User: What surface does this 88-residue minibinder cover on its target, a CoA binding domain protein from Bacillota?

Target: MFANDILKNNQTFAVIGVSPDPEKYSYRIFKRLLENGYQTYGISPRYENIDGIPIYPDLSSVPAKIEVAVFVVNPKIGATYVTQCQEAGVQYLWMQPGTYDDALIDTLSQSQIPYVLDCILQRCPEK

Starting binder: NVTARDALREVREYARTRRKSTLDRIERLVNRYPDGRALHYLFSSLGQIYDFRDDDDDDDDGVRRLRRRMDRALDRLLAFVERAAAAE

Co-folded model of the target and the binder:
């Protein structure tokens, strides 16, 4: 599966749209990647820290080269991040369920960044 | 053991009533369902669509857009469990 190859061959992940609420999928996905040993950077314009972990306002402020950008925002907000991902040299886009519509998929296809439509919570086991 | 018929019953009940307690039962079922990757993906779509809504989703147009997205996710979940139940 293409999604499993992304997880096997990459180490540095951004999670776009992180939230501090443990009942939210955005928080659960962020923590799941950390628990599975990935270098995981949270992106949010709203929060500077989640559970003692620094959160960054945009991709350019992350002190690492991001290989995979995981989207955990609705398609309207997600569309505003595609250019940031291109400019940061992100190698793969990972679109969680609920983060894409037909218009965004057209945009992703035109960006020529490879992408997958899949769920981190299913591919990365609980630890 | 949880079967596709168990899941189908609860998804149909949710489609009829829209009660949160039915979603909680479905979640427990899909967590126990063997080989349930597709079922988990389709079920989690309902929760993720809701979690990723924006502030505009609180007005009448936003509520209608959110409802349409959730209804589409529910239809996909229902179609899957119907096919799986027919195969058991």
């Amino acid at each position: 599966m293409f999604a499993n190859d992304i997880l096997k061959n990459n180490q540095t992940f951004a999670v776009i749209g992180v939230s501090p609420d443990p009942e939210k999928y955005s928080y659960r996905i962020f923590k799941r990647l950390l628990e599975n040993g990935y270098q995981t950077y949270g992106i949010s314009p709203r929060y500077e820290n989640i559970d003692g972990i620094p959160i960054y306002p945009d991709l350019s402020s992350v002190p690492a080269k991001i290989e995979v950008a995981v989207f955990v925002v609705n398609p309207k907000i997600g569309a505003t991040y595609v250019t940031q991902c291109q400019e940061a040299g992100v190698q793969y886009l990972w679109m969680q369920p609920g983060t894409y519509d037909d218009a965004l998929i057209d945009t992703l296809s035109q960006s020529q960044i490879p992408y997958v439509l899949d769920c981190i919570l299913q591919r990365c086991p609980e630890k | 053991n949880v079967t596709a018929r168990d899941a189908l019953r609860e998804v149909r009940e949710y489609a009829r009533t829209r009660r949160k307690s039915t979603l909680d039962r479905i979640e427990r079922l899909v967590n126990r369902y063997p080989d349930g990757r597709a079922l988990h993906y389709l079920f989690s779509s309902l929760g993720q669509i809701y979690d990723f809504r924006d502030d505009d989703d609180d007005d009448d147009d936003g509520v209608r857009r959110l409802r349409r997205r959730m209804d589409r996710a529910l239809d996909r979940l229902l179609a899957f469990v119907e096919r799986a139940a027919a195969a058991e």

Reply: It covers a patch of loops and helices, including target Lys24 and Tyr25, Val72 to Lys76, Pro97 to Tyr100, Asp118 and Gln122. The binder's third helix supplies most of the contacts. All structures and binding effects described here are computed, not measured. Each design is compared with the incumbent, the best so far.

User: What happens with D51Q and R69Y?

Reply: The design ranks far worse and cannot be placed reliably. In the incumbent, binder Asp51 hydrogen-bonds to the target's Tyr25 backbone, and Arg69 to its Gly98 backbone. Longer glutamine and bulky tyrosine may suit those bonds poorly.

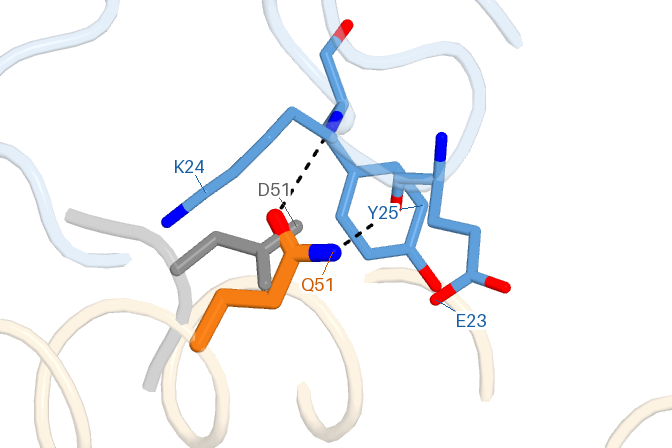
D51Q near target Glu23, Lys24 and Tyr25, with the old side chain gray, the new one orange and target residues blue. These views use one predicted model apiece and draw its polar contacts as dashes; some don't hold up in repeat predictions, and the text doesn't count them.

User: How about Y41Q with Q48K?

Reply: That ranks far worse, with an uncertain binding position. Binder Tyr41 normally rests on target Pro97 and Asp118 and hydrogen-bonds to Tyr100, while Gln48 bonds to target Gln96. Losing the ring or adding a charge could be responsible.

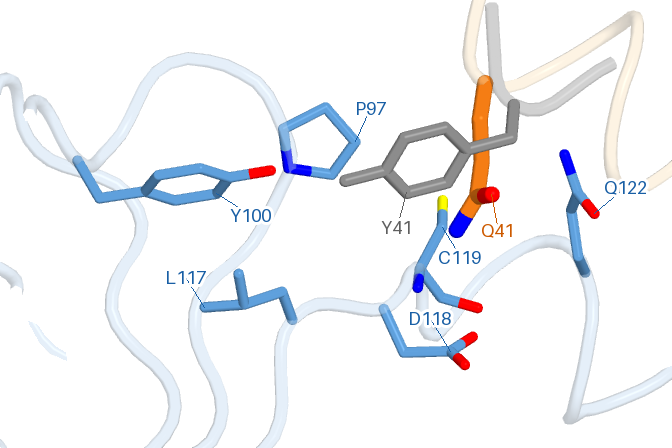
Y41Q, overlaid on the incumbent's pose, near target Pro97, Tyr100 and Asp118.

User: And Q48R with F52L?

Reply: The pair ranks far worse, and no dependable complex emerges. Binder Phe52 lies against target Tyr25, Val72 to Asn74, Gly98 and Thr99. Leucine offers less surface there, and arginine may crowd Gln48's space beside target Pro97.

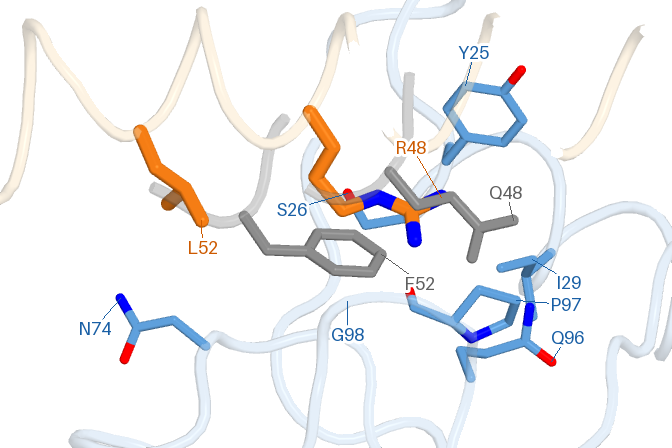
F52L and Q48R, overlaid on the incumbent's pose, near target Tyr25, Asn74 and Pro97.

User: What do G47F, D55E and R69F do?

Reply: Together they rank far worse, leaving the placement unresolved. Binder Gly47 only grazes target Tyr25, and Asp55 target Arg46. A ring may not fit at 47, and phenylalanine cannot reproduce Arg69's side-chain hydrogen bonding.

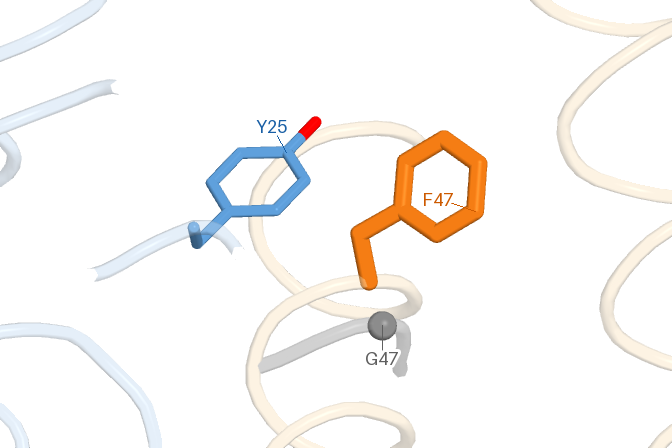
G47F beside target Tyr25.

User: What about R37K, Y41L and I49S?

Reply: This design ranks far worse and has no trustworthy pose. Lysine keeps the binder's positive charge near target Arg123, leucine lacks Tyr41's hydroxyl, and serine shrinks a side chain that brushes target Gly98. Their effects cannot be separated.

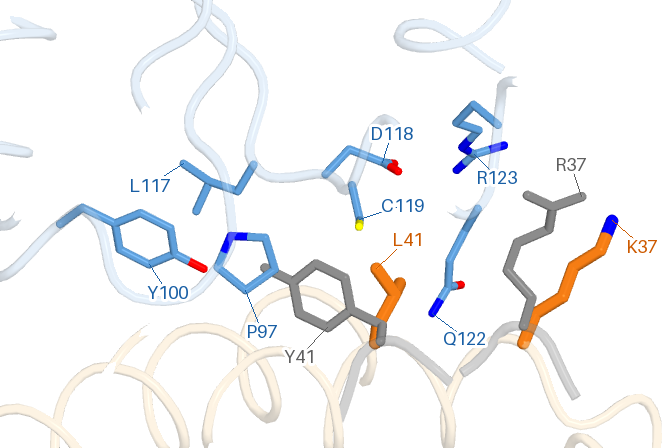
Y41L and R37K near target Pro97, Tyr100, Gln122 and Arg123.

User: Suppose we make Y41K, D51S and F52M?

Reply: The result ranks far worse, with its docking in doubt. The binder gives up both aromatic rings, and serine may be too short to reach the target's Tyr25 backbone as Asp51 does.

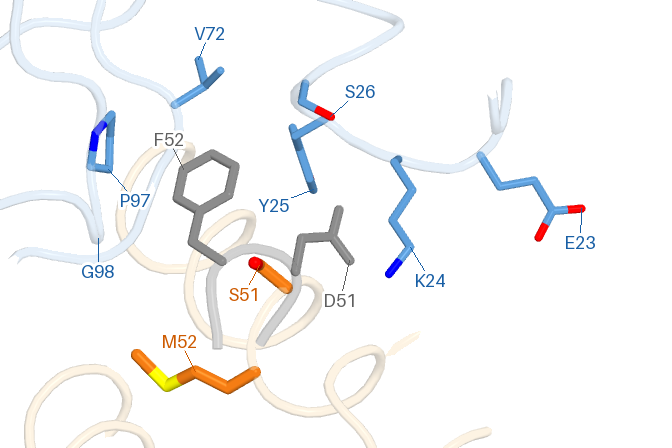
F52M and D51S, overlaid on the incumbent's pose, near target Lys24, Tyr25 and Val72.

User: How do G47D, D51L and F52A fare?

Reply: They rank far worse, and the interface cannot be read reliably. Binder Asp47 brings a charge near target Tyr25, leucine has no polar group to replace Asp51's, and alanine removes Phe52's broad packing surface.

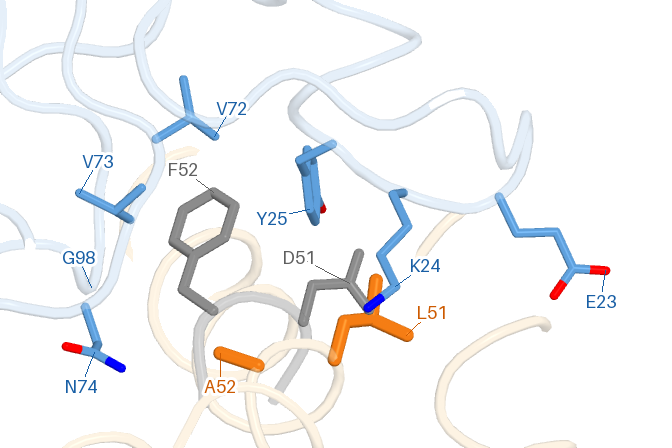
F52A and D51L near target Lys24, Tyr25, Val72 and Asn74.

User: And Y41F with D56G?

Reply: It ranks worse. Binder Phe41 still sits on target Pro97 and Asp118 but loses the hydrogen bond to Tyr100, and Gly56 gives up the salt bridge to target Lys76. Binder residues 51 and 52 also stop packing against target Tyr25. A new bridge from binder Asp54 to target Lys24 apparently does not compensate.

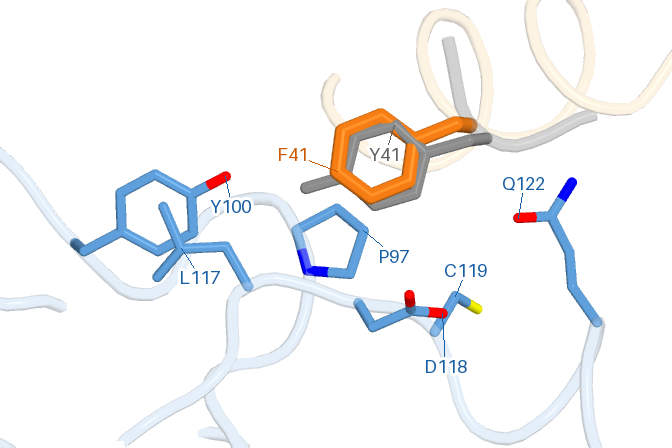
Y41F near target Pro97, Tyr100 and Asp118.

User: What comes of S44A and D51N?

Reply: This one ranks far better and becomes the incumbent, carrying both mutations. Binder Ser44 made only glancing contact, whereas Ala44 nestles against target Tyr25 and Pro97. A small, nonpolar, helix-favoring residue plausibly suits those rings. Asn51 keeps the bond to the target's Tyr25 backbone.

Elsewhere, binder Lys20 pairs with target Glu23 and Ser45 meets target Pro97, while Gln48 loses its bond to target Gln96. Neither mutation is tested alone, so the credit is unassigned.

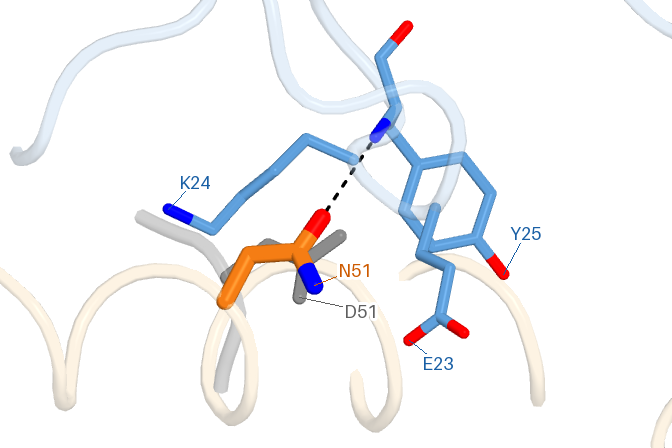
D51N near target Glu23, Lys24 and Tyr25.

User: What about E27R and F52P on that incumbent?

Reply: The design ranks far worse, with no credible placement. Binder Glu27 forms a salt bridge with target Arg28, so arginine would put like charges together. Proline removes Phe52's ring and may distort the helix.

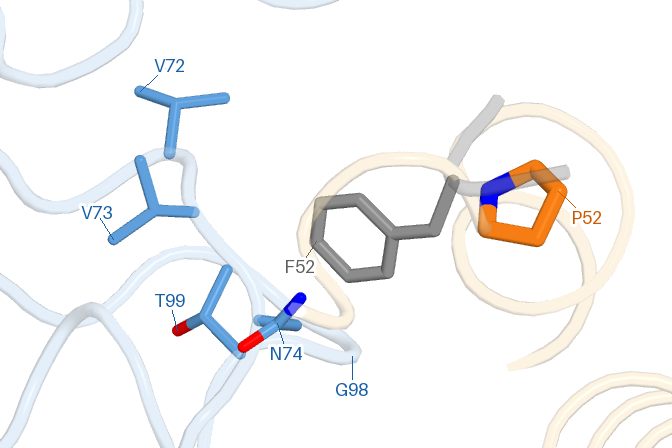
F52P, overlaid on the incumbent's pose, near target Val72, Val73 and Asn74.

User: And Y41D with F43V?

Reply: That combination ranks far worse, its pose uncertain. Aspartate replaces the binder's Tyr41 ring with a negative charge near target Asp118, a likely repulsion. Binder Phe43 only skims target Tyr25, so its contacts explain little.

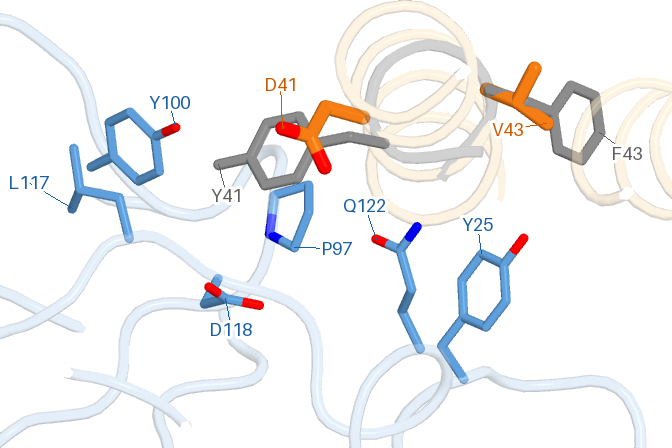
Y41D and F43V near target Tyr25, Pro97 and Asp118.

User: How does Y41R with D54P do?

Reply: It ranks far worse and finds no convincing position. Arginine might complement target Asp118, but it lacks tyrosine's ring for Pro97. Proline also removes the charge that pairs binder Asp54 with target Lys24.

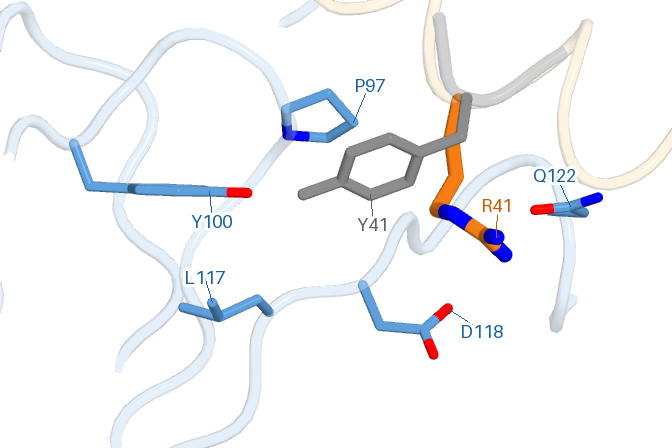
Y41R, overlaid on the incumbent's pose, near target Pro97, Tyr100 and Asp118.

User: What about R37N and Q48R?

Reply: These rank far worse, without a reliable complex. Asparagine removes a binder charge near target Arg123, which ought to ease repulsion. Arginine at 48 may be too long or too charged beside target Tyr25, though the cause is unresolved.

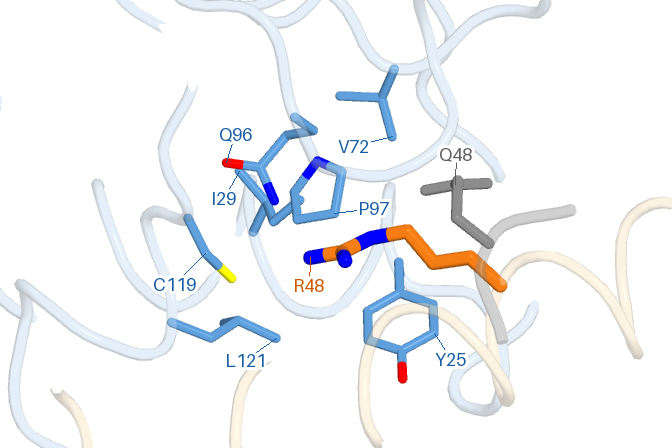
Q48R, overlaid on the incumbent's pose, near target Tyr25, Gln96 and Pro97.

User: And A38P, F52N and R65E?

Reply: The trio ranks far worse. Binder Asn52 only brushes target Val72 to Asn74, where phenylalanine packs closely. Glu65 removes a like charge near target Lys76 but gains no lasting contact. Binder Pro38 has none either, though it could strain the helix.

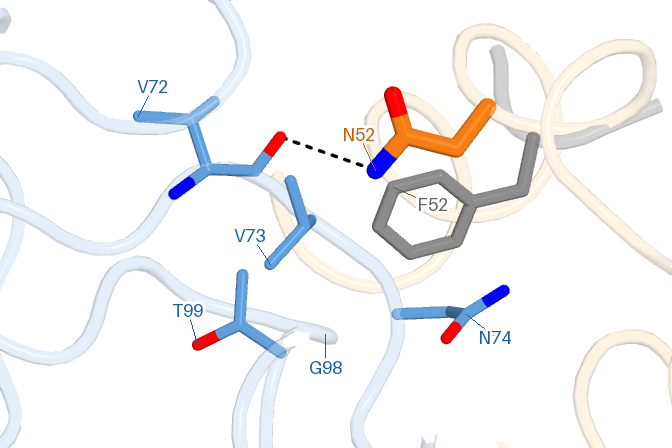
F52N near target Val72, Val73 and Asn74.

User: What happens with R37L and H40F?

Reply: The design ranks far worse, and its placement is unclear. In the incumbent, binder Arg37 and His40 both lean on target Gln122. Two hydrophobic replacements may suit that polar neighbor poorly.

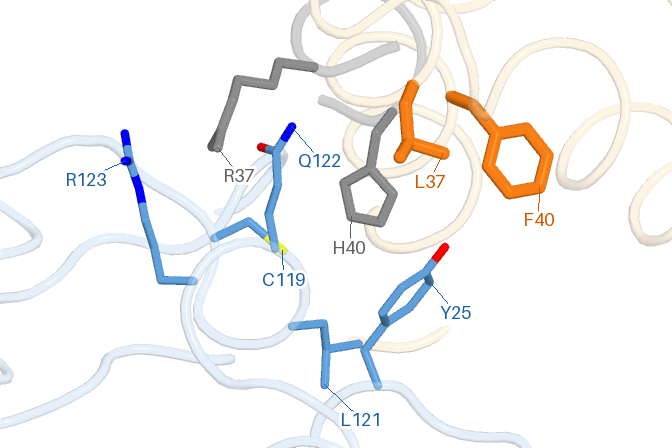
R37L and H40F, overlaid on the incumbent's pose, near target Gln122 and Arg123.

User: How about Y41M with Q48Y?

Reply: It ranks far worse. Binder Tyr48 reaches beyond target Tyr25 to Ile29, Val72 and Pro97, and hydrogen-bonds to Gln96. However, Met41 loses the bond to target Tyr100. The binder also loses Lys20's bridge to target Glu23, Arg37's backbone bond to target Gln122 and Ala44's contact with target Tyr25. The larger side chain may be displacing its neighbors.

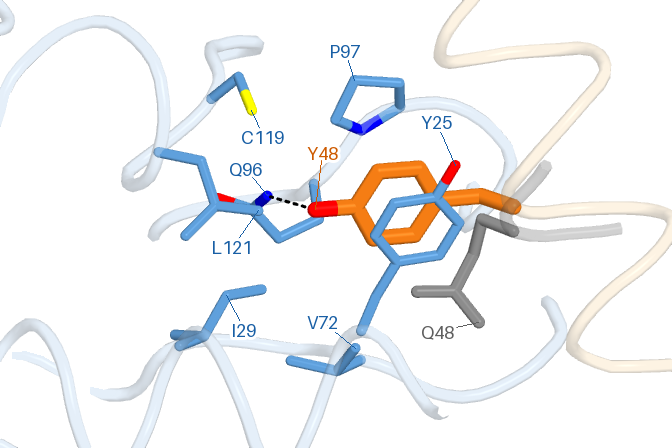
Q48Y near target Tyr25, Ile29, Val72, Gln96 and Pro97.

User: And A44V, G47L and F52I?

Reply: This set ranks far worse and yields no dependable pose. Binder positions 44 and 47 both grow beside target Tyr25, where room may be limited. Branched isoleucine may also fit target Val72 to Asn74 less well than a flat ring.

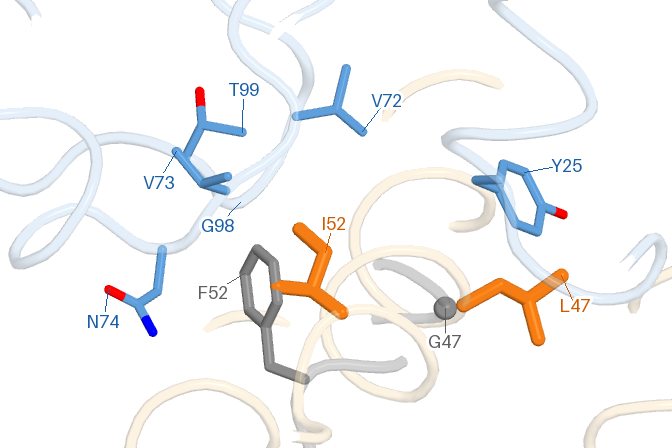
F52I and G47L near target Tyr25, Val72 and Asn74.

User: What do R37A, H40K and N51D give?

Reply: A design that ranks better, so all three pass into the new incumbent. Binder Ala37 keeps the backbone bond to target Gln122 while shedding the positive charge near Arg123, a plausible benefit. Lys40 lies against Gln122 as histidine did, and binder Tyr41 gains a backbone bond to it. Restored Asp51 holds the same contacts with target Lys24 and Tyr25 as asparagine. No single mutation can be credited.

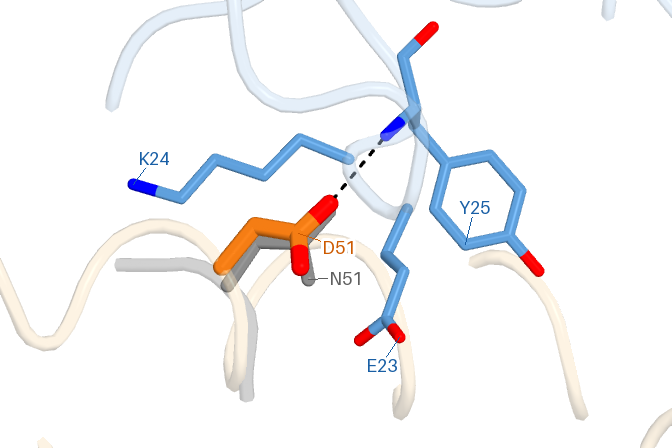
N51D near target Glu23, Lys24 and Tyr25.

User: What about A37Y, A44Y and Q48K?

Reply: They rank far worse. Binder Tyr37 hydrogen-bonds to target Asp118, Tyr44 extends to target Cys119, Leu121 and Gln122, and Lys48 shifts from target Tyr25 to Val72, Pro97 and Gly98. Meanwhile binder Tyr41 loses its contact with Asp118 and its backbone bond to Gln122. The added bulk may disturb the helix's seating, and lysine's charge may suit its largely nonpolar surroundings poorly.

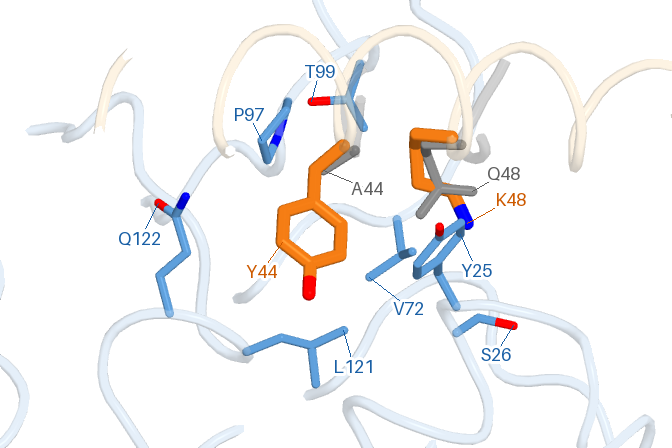
Q48K and A44Y near target Tyr25, Val72, Pro97 and Gln122.

User: Which design is best overall, and what does this target want?

Reply: The best carries R37A, H40K and S44A. It ranks far better than the start, and its interface is predicted with confidence.

Final binder: NVTARDALREVREYARTRRKSTLDRIERLVNRYPDGAALKYLFASLGQIYDFRDDDDDDDDGVRRLRRRMDRALDRLLAFVERAAAAE

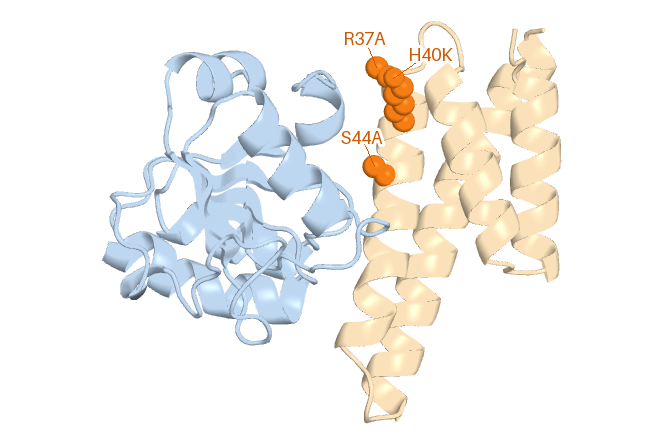
The final complex, with the target pale blue, the binder pale orange and side chains that differ from the start as orange spheres.

The predictions favor two aromatic anchors on the binder: Tyr41 against target Pro97 and Asp118, with its hydroxyl available for Tyr100, and Phe52 against target Val72 to Asn74. Between them, they favor small residues at 44 and 47 and neutral glutamine at 48, all near target Tyr25. Aspartate or asparagine at 51 can bond to that tyrosine's backbone.

Around the edge, the favored design sets binder Ala37 and Lys40 beside target Gln122, and Arg69 against the target's Gly98 backbone. It pairs binder Lys20, Glu27 and Asp54 with target Glu23, Arg28 and Lys24, respectively.

The predictions disfavor designs that replace either anchor, add bulk at 44 or 47, put a positive charge at 48 or introduce proline into the interface helix. Because the mutations always come in groups, these preferences are inferences, and a larger contact area alone does not ensure better predicted binding.